The target is a protein-tyrosine-phosphatase from Chloroflexota, or possibly one domain of it. Its binding site consists of several loops and an adjoining helical stretch, and the binder, a 63-residue minibinder, meets it mainly with its first two helices. All structures and binding changes described here come from computational prediction, not from laboratory measurement.

Target sequence: MGLLAEEQTPAVLFVCTANICRSPMAAALFRSILKENGVDPTFWRIESAGTWATKGRPAAPEVVALLAARGMNLKAHRSRMLDQEMIKRFDLVITMETGHKEALQAEFRPSRERIYTLAELAGENGSVEDPMGGPPEAYTDAANEIERLLRLGLAEIISKTK

Starting binder sequence: NNNRRRDRRIDRLVRYLERLMRRGEMSRRKLRRAVHYMEYKIKKEGVRNERLKELYRRWKAEV

This is the structural model for those sequences.
């Protein structure tokens, strides 16, 4: 019996405002959660971008430190702004905020059905708030909330990627 | 108190978007994207922040 003719790389894009905090954090956490659930993330395309990002900025130092303490290395991350060429390469676009989703759906009408908030994939409503400018606990709270939502939404995310 | 924290977050977002515009990093498509985002926050989320409303009015006129 031969292999099927085509292999599909499941592809997911995490999106926040500046692509230095929530979305690179979400991408790293998702890789870890896949591993914990017996899914090899190296067979996935897992990336992040911003709705309004300056190109080439590292992840926020607070985020780098937080994820390093959890065994995840984000030092190579560089920010980038989402555009049409990028969005076409993903099965699923996952935004941190409801306003991100609405703005991207208005701009990328053919892709409307591939754009979701993280919360709604987890069966909830709302947004993951931006921790930038807050105390250290705000970054930890954002990471814990993203992780909680990713775990709740894992089956749905897998189902929506091919 | 939560309203004050939300207002401070929105103030920071407005300043960030204005910086991108001043630096020439806000193409017309990204400007329209920002107008839709601000419209959603004002009209659907009921955000009353005056700086956000003023930026929305100015940028909506540009698109």
């Amino acid at each position: 019996m031969g292999l099927l003719a085509e292999e599909q790389t499941p592809a997911v894009l995490f999106v926040c405002t500046a692509n230095i905090c929530r979305s690179p954090m979400a991408a790293a956490l998702f890789r870890s959660i896949l591993k914990e659930n017996g899914v090899d993330p190296t067979f996935w395309r897992i990336e992040s971008a911003g709705t309004w990002a300056t190109k080439g900025r590292p992840a926020a130092p607070e985020v780098v430190a937080l994820l390093a303490a959890r065994g995840m290395n984000l030092k190579a991350h560089r920010s980038r702004m989402l555009d049409q060429e990028m969005i076409k390469r993903f099965d699923l676009v996952i935004t941190m905020e409801t306003g991100h989703k609405e703005a991207l759906q208005a701009e990328f009408r053919p892709s409307r059905e591939r754009i979701y908030t993280l919360a709604e994939l987890a069966g909830e409503n709302g947004s993951v708030e931006d921790p930038m400018g807050g105390p250290p606990e705000a970054y930890t709270d954002a990471a814990n909330e993203i992780e909680r939502l990713l775990r709740l939404g894992l089956a749905e995310i897998i189902s929506k990627t091919k | 108190n939560n309203n004050r924290r939300r207002d401070r977050r929105i103030d920071r977002l407005v300043r960030y978007l204005e910086r991108l515009m001043r630096r020439g990093e806000m193409s017309r498509r990204k400007l329209r994207r920002a107008v839709h985002y601000m419209e959603y926050k004002i009209k659907k989320e009921g955000v009353r922040n005056e700086r956000l409303k003023e930026l929305y009015r100015r940028w909506k006129a540009e698109v």

Mutations always refer to the binder, and each step builds on the running best.

## Step 1: positions 9, 12 and 37

This step puts isoleucine in place of Arg9, glutamate in place of Arg12 and methionine in place of Tyr37. The arginines hold a target loop: Arg9 contacts Glu129 and Asp130, and Arg12 contacts Met132 and Gly133. Tyr37 lies against the target's Trp52, Gly99 and His100 and hydrogen-bonds to Glu97.

The variant's affinity is estimated to be lower than that of the starting design, which remains the running best. The binder adopts a different pose, with Ile9 against the target's Glu107 and Phe108, Glu12 against Ala103 and Ala106, and Met37 against Thr17. Losing several polar anchors together probably permits the shift.

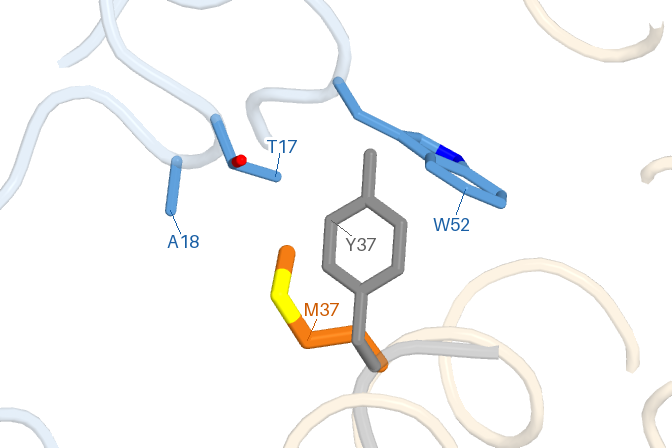
Methionine (orange) in place of Tyr37 (gray), with the old binder laid onto the new pose and the target's Thr17, Ala18 and Trp52 in blue. Throughout, dashed lines are the polar contacts of just the one model drawn; the description keeps to bonds found in a majority of the models.

## Step 2: position 12

The mutation is tyrosine in place of Arg12, a first-helix residue that hydrogen-bonds to the backbone of the target's Met132 and rests on Gly133.

Predicted binding drops. Tyr12 covers both target residues but makes no hydrogen bond, and a new salt bridge from the binder's Lys41 to the target's Glu97 does not compensate. The loop seems to want arginine's hydrogen bond as well as surface contact.

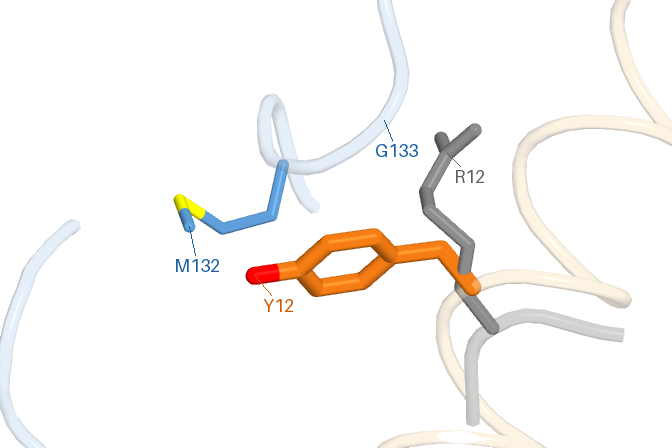
Tyrosine in place of Arg12, beside the target's Met132 and Gly133.

## Step 3: position 29

Here the binder has tyrosine in place of Arg29, which forms a salt bridge from the second helix to the target's Glu107.

The result is predicted to be a far looser binder than the running best, and no reliable pose emerges. A bulky, rigid ring may fit poorly here, though without a pose that is only a guess.

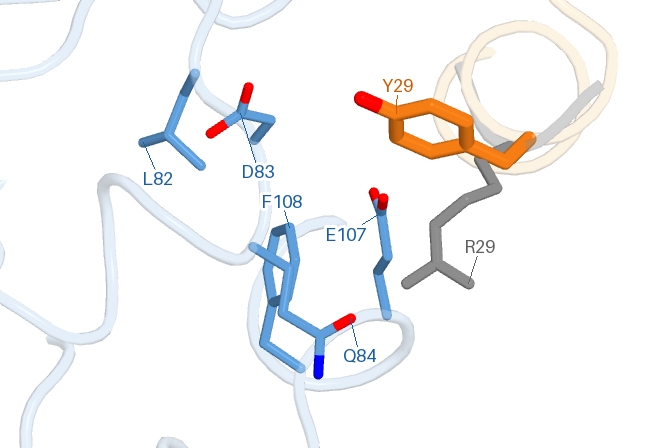
Tyrosine in place of Arg29, near the target's Asp83, Gln84 and Glu107.

## Step 4: position 16

This step tests tryptophan in place of Tyr16. From the first helix, the tyrosine touches the target's Thr17, Ala18 and Trp52 and hydrogen-bonds to the Trp52 backbone.

Predicted affinity goes up, and this variant becomes the running best. Trp16 retains the hydrogen bond and now lies on Ala18 and Ala53, while the binder's Arg9 adds packing against the target's Asp130. The broader indole ring probably covers these small side chains better while still offering a donor.

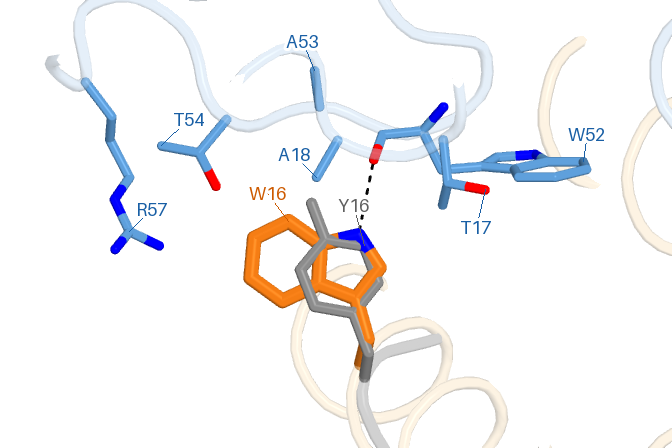
Tryptophan in place of Tyr16, among the target's Thr17, Ala18, Trp52 and Ala53.

## Step 5: position 9

The mutation is glutamine in place of Arg9, which now rests on the target's Glu129 and Asp130 and forms a salt bridge with Glu129.

Carrying glutamine, the binder is expected to bind worse than the running best. Gln9 hydrogen-bonds to the Asp130 backbone but loses the packing and salt bridge, and the binder's Arg19 sits near the like-charged Arg57 of the target. This acidic loop appears to suit arginine's reach and charge.

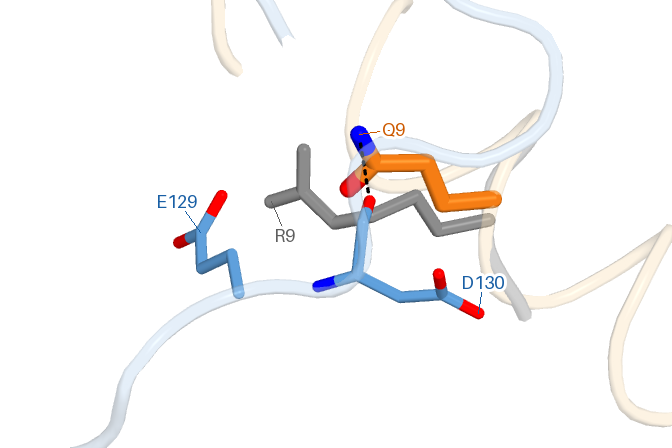
Glutamine in place of Arg9, beside the target's Glu129 and Asp130.

## Step 6: positions 13, 33 and 34

This step combines glutamate in place of Leu13, threonine in place of Arg33 and asparagine in place of Ala34. Leu13 only grazes the target's Thr17, and Ala34 sits against Trp52. Arg33 hydrogen-bonds to the backbones of the target's Thr51 and Leu82, lies along Thr51, Trp52 and Leu104, and pairs with Glu107.

The variant is dropped, as it is predicted to bind far worse and has no dependable pose. Losing the Arg33 network is a plausible cause, but the mutations cannot be separated.

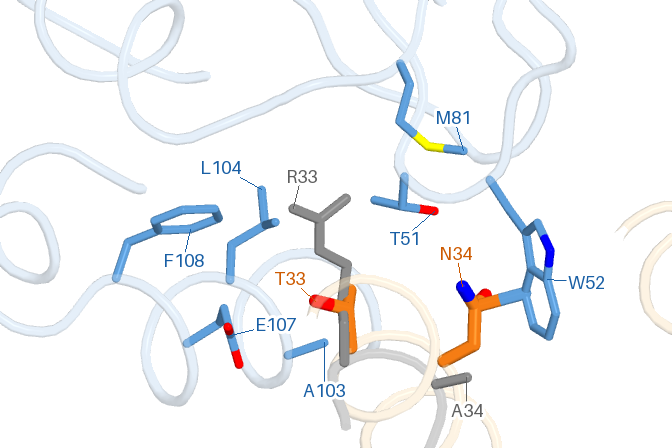
Threonine in place of Arg33 and asparagine in place of Ala34, near the target's Thr51, Trp52, Leu104 and Glu107.

## Step 7: position 40

Here the binder has phenylalanine in place of Tyr40, a second-helix residue lying against the target's Thr98, Gly99 and Glu102.

Affinity is estimated to be close to that of the running best, which keeps its tyrosine. Phe40 makes the same contacts, suggesting that the hydroxyl contributes little.

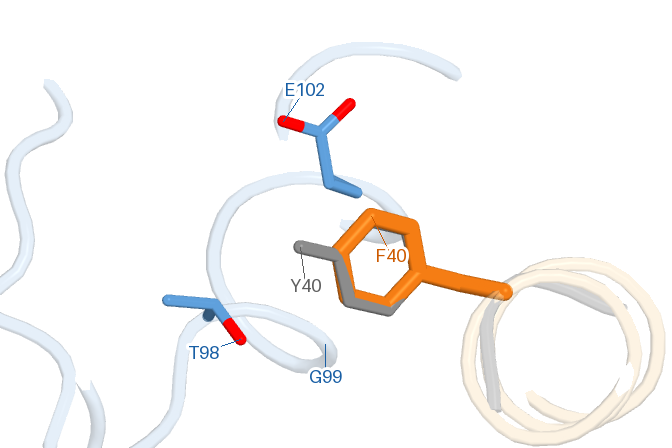
Phenylalanine in place of Tyr40, against the target's Thr98, Gly99 and Glu102.

## Step 8: position 11

The mutation is asparagine in place of Asp11, a first-helix residue with no consistent target contact.

Predicted binding stays level, and the mutation is not kept. Asn11 also stays clear of the target. The binder's Arg19 again approaches the target's Arg57, here without evident cost.

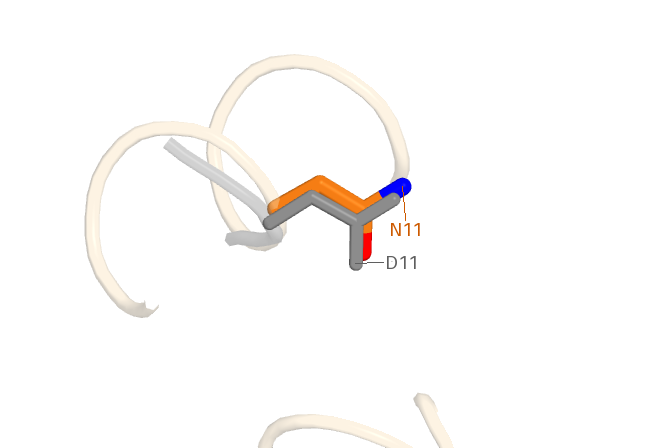
Asparagine in place of Asp11, with no target residue near enough to be drawn.

## Step 9: positions 9, 16 and 59

This step puts lysine in place of Arg9, tyrosine in place of Trp16 and phenylalanine in place of Trp59. Arg9 holds the target's Glu129 and Asp130, Trp16 covers Ala18 and Ala53 and bonds to the Trp52 backbone, and Trp59, in the third helix, is off the interface.

The resulting binder is modelled as far looser than the running best. Lys9 touches Glu129 without a salt bridge, Tyr16 resumes its original contacts, and Phe59 stays away from the target. The binder's Arg23 also nears the target's Arg57. Undoing step 4 probably explains part of the loss, but the other mutations may contribute.

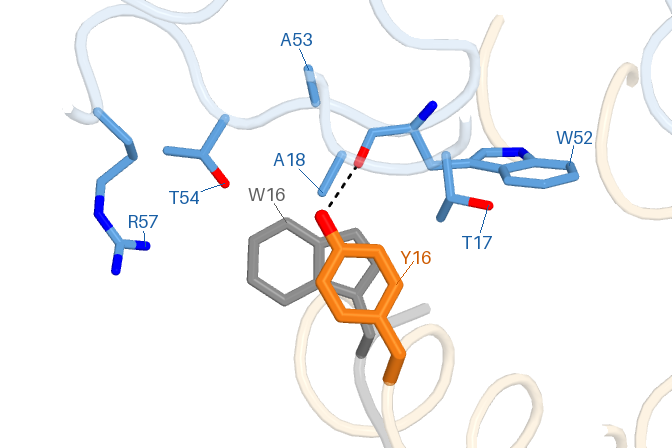
Tyrosine in place of Trp16, among the target's Thr17, Ala18, Trp52 and Ala53.

## Step 10: positions 29, 30 and 36

The second helix receives alanine in place of Arg29, histidine in place of Lys30 and arginine in place of His36. By now Arg29 only brushes the target's Gln84 and Glu107. Lys30 rests on the target's Met81 and hydrogen-bonds through its backbone to Trp52, while His36 lies on Ala103 and Ala106.

Predicted affinity goes up, and all three mutations enter the running best. Ala29 skims Glu107, His30 and Arg36 keep their predecessors' contacts, and the binder's Met26 leaves the target's Trp52. These contacts do not explain the gain, and no single mutation can be credited. Position 29 evidently can do without arginine in this setting.

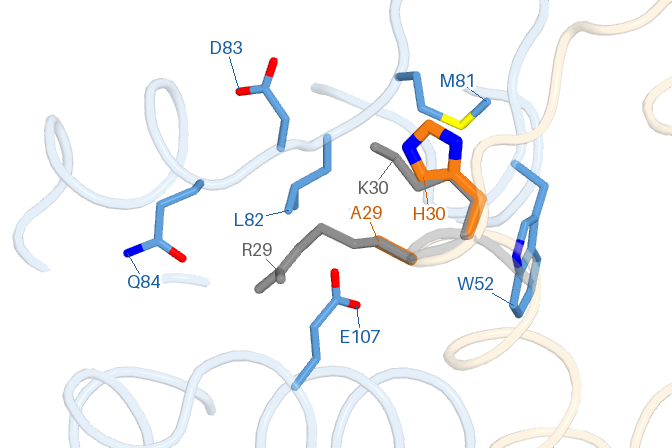
Histidine in place of Lys30 and alanine in place of Arg29, near the target's Trp52, Met81 and Glu107.

## Step 11: positions 2, 30 and 36

This step combines serine in place of Asn2, lysine in place of His30 and glutamine in place of Arg36. Asn2 is off the interface, His30 meets the target's Trp52 and Met81, and Arg36 meets Ala103 and Ala106.

With these mutations the binder is expected to bind far worse than the running best, and its pose is uncertain. This hints that His30, Arg36 or both matter, although earlier designs dock with Lys30.

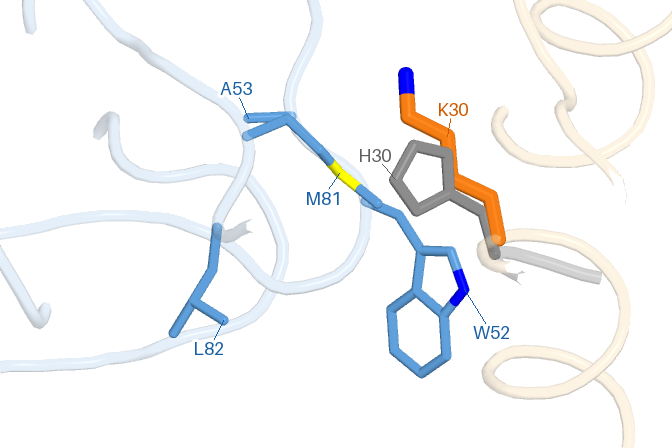
Lysine in place of His30, near the target's Trp52, Ala53, Met81 and Leu82.

## Step 12: position 37

The mutation is histidine in place of Tyr37, which lies among the target's Trp52, Glu97, Gly99 and His100 and hydrogen-bonds to Glu97.

The variant is dropped, with far worse predicted binding. His37 touches only Trp52 and Gly99, and the binder's Arg12 and Trp16 lose some packing too. The salt bridge from Lys41 to the target's Glu97 reappears without rescuing the design. Histidine is probably too short to fill the space and reach Glu97.

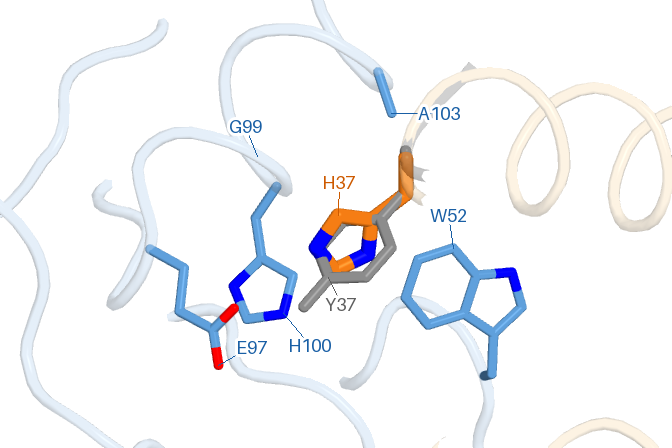
Histidine in place of Tyr37, near the target's Trp52, Glu97, Gly99 and His100.

## Step 13: positions 5, 20 and 36

Here the binder has lysine in place of Arg5, asparagine in place of Leu20 and glutamine in place of Arg36. Arg5 has no lasting target contact, Leu20 leans on the target's Trp52, and Arg36 spans Ala103 and Ala106.

Affinity is estimated to be lower than that of the running best. Lys5 stays clear, Gln36 reaches only Ala103, and Asn20 keeps Trp52 while hydrogen-bonding to Thr54. The binder's Leu17, Met21 and Met26 gain contacts with Trp52, but Glu25 and His30 lose their hydrogen bonds and Trp16 leaves Ala53. This rearrangement may be a poor trade, though its source is not isolated.

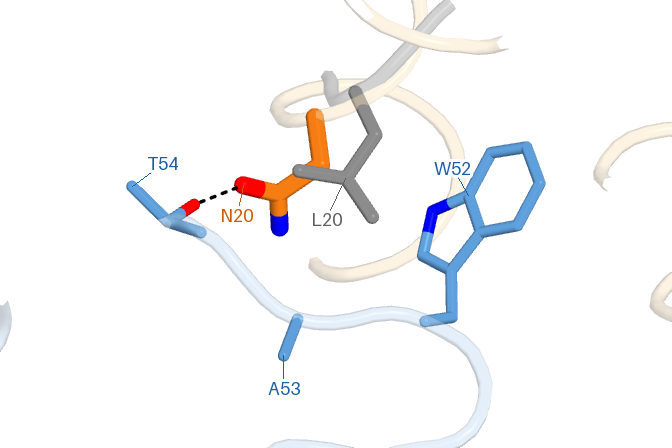
Asparagine in place of Leu20, beside the target's Trp52, Ala53 and Thr54.

## Step 14: position 23

The mutation is methionine in place of Arg23, which makes only glancing contact with the target's Thr54 from the end of the first helix.

Predicted binding stays level, so the running best is unchanged. Met23 makes no regular contact, consistent with a peripheral position.

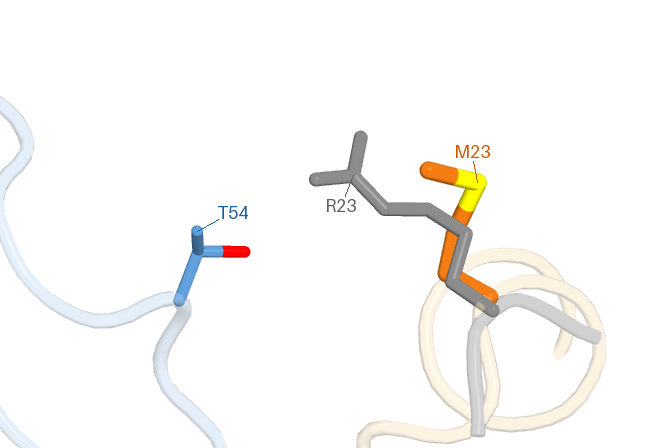
Methionine in place of Arg23, near the target's Thr54.

## Step 15: positions 12, 16 and 25

This step puts tyrosine in place of Arg12, serine in place of Trp16 and lysine in place of Glu25. Arg12 holds the target's Met132 and Gly133, and Trp16 contacts Ala18, Trp52 and Ala53. Glu25, in the loop between the first two helices, touches and hydrogen-bonds to the target's Thr54.

The result is predicted to be a looser binder than the running best. Tyr12 again packs without a hydrogen bond, Ser16 scarcely reaches Trp52, and Lys25 leaves the target. The binder's Glu45 also loses its bond to the target's Thr98. Small gains elsewhere apparently cannot offset these combined losses.

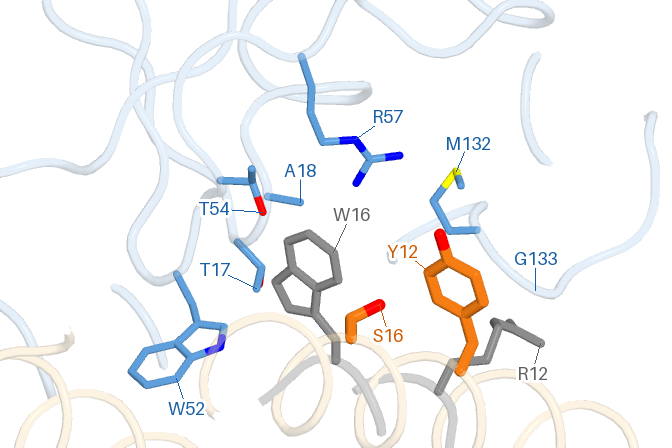
Serine in place of Trp16 and tyrosine in place of Arg12, near the target's Ala18, Trp52, Met132 and Gly133.

## Step 16: position 34

The mutation is serine in place of Ala34, which sits directly against the target's Trp52.

Predicted affinity goes down. Ser34 still touches Trp52, as Trp16 now does, but the binder's His30 loses its backbone bond to that residue and Arg9 no longer packs against the target's Glu129. Even a small hydroxyl may disturb this close, nonpolar fit.

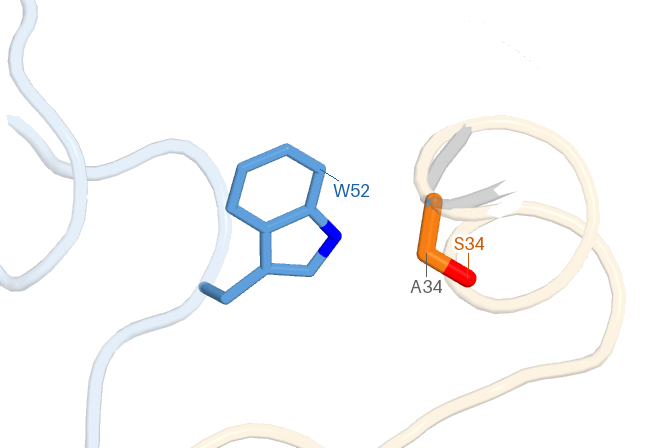
Serine in place of Ala34, against the target's Trp52.

## Step 17: positions 9, 12 and 25

This step combines lysine in place of Arg9, proline in place of Arg12 and leucine in place of Glu25. The arginines grip the target loop from Glu129 to Gly133, and Glu25 bonds to the target's Thr54.

Carrying these mutations, the binder is expected to bind worse than the running best. Lys9 touches Glu129 without a salt bridge, Pro12 loses the target, and Leu25 only grazes Thr54 and Met81. The binder's Trp16 shifts from Ala53 to Thr54. The lost polar contacts probably contribute, and proline may also distort the helix.

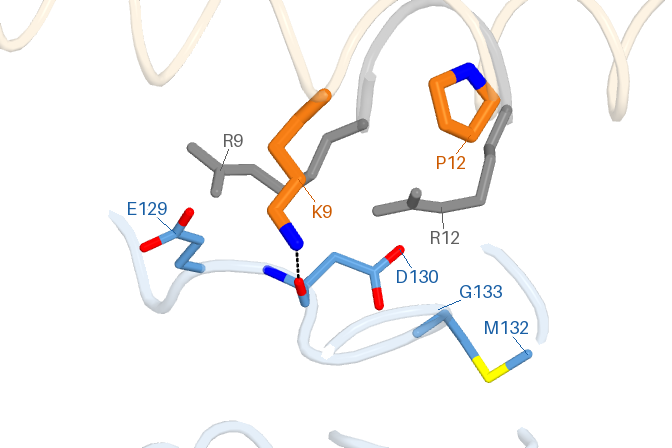
Lysine in place of Arg9 and proline in place of Arg12, near the target's Glu129, Asp130, Met132 and Gly133.

## The overall best

The best design comes from step 10 and differs from the start by Trp16, Ala29, His30 and Arg36. It is predicted to bind far better than the starting design, with a confidently modelled interface.

Final binder sequence: NNNRRRDRRIDRLVRWLERLMRRGEMSRAHLRRAVRYMEYKIKKEGVRNERLKELYRRWKAEV

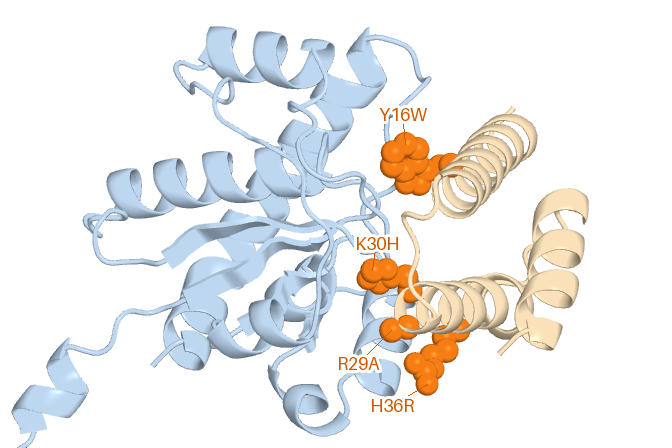
The whole final complex, with the target pale blue, the binder pale orange and side chains that differ from the start as orange spheres.

## What this target wants

The predictions favor a binder that encloses the target's Trp52. The binder's Leu17, Leu20, Arg33, Ala34 and Tyr37 pack around it, while Trp16 and His30 hydrogen-bond to it. Single mutations support tryptophan over tyrosine at position 16, alanine over serine at 34, and at 37 a tyrosine long enough to reach the target's Glu97.

On the loop from Glu129 to Gly133, the predictions favor arginine at binder positions 9 and 12. Arg33 is richly connected, and Glu25 and Glu45 bond to the target's Thr54 and Thr98, but none is tested alone. Ala29, His30 and Arg36 are favored as a set. Position 40 accepts either tyrosine or phenylalanine, and positions 11 and 23 tolerate the replacements tried.

The predictions argue against tyrosine at binder position 29, a shorter side chain at 37, added polarity at 34, and giving up the arginines' polar contacts at 9 and 12.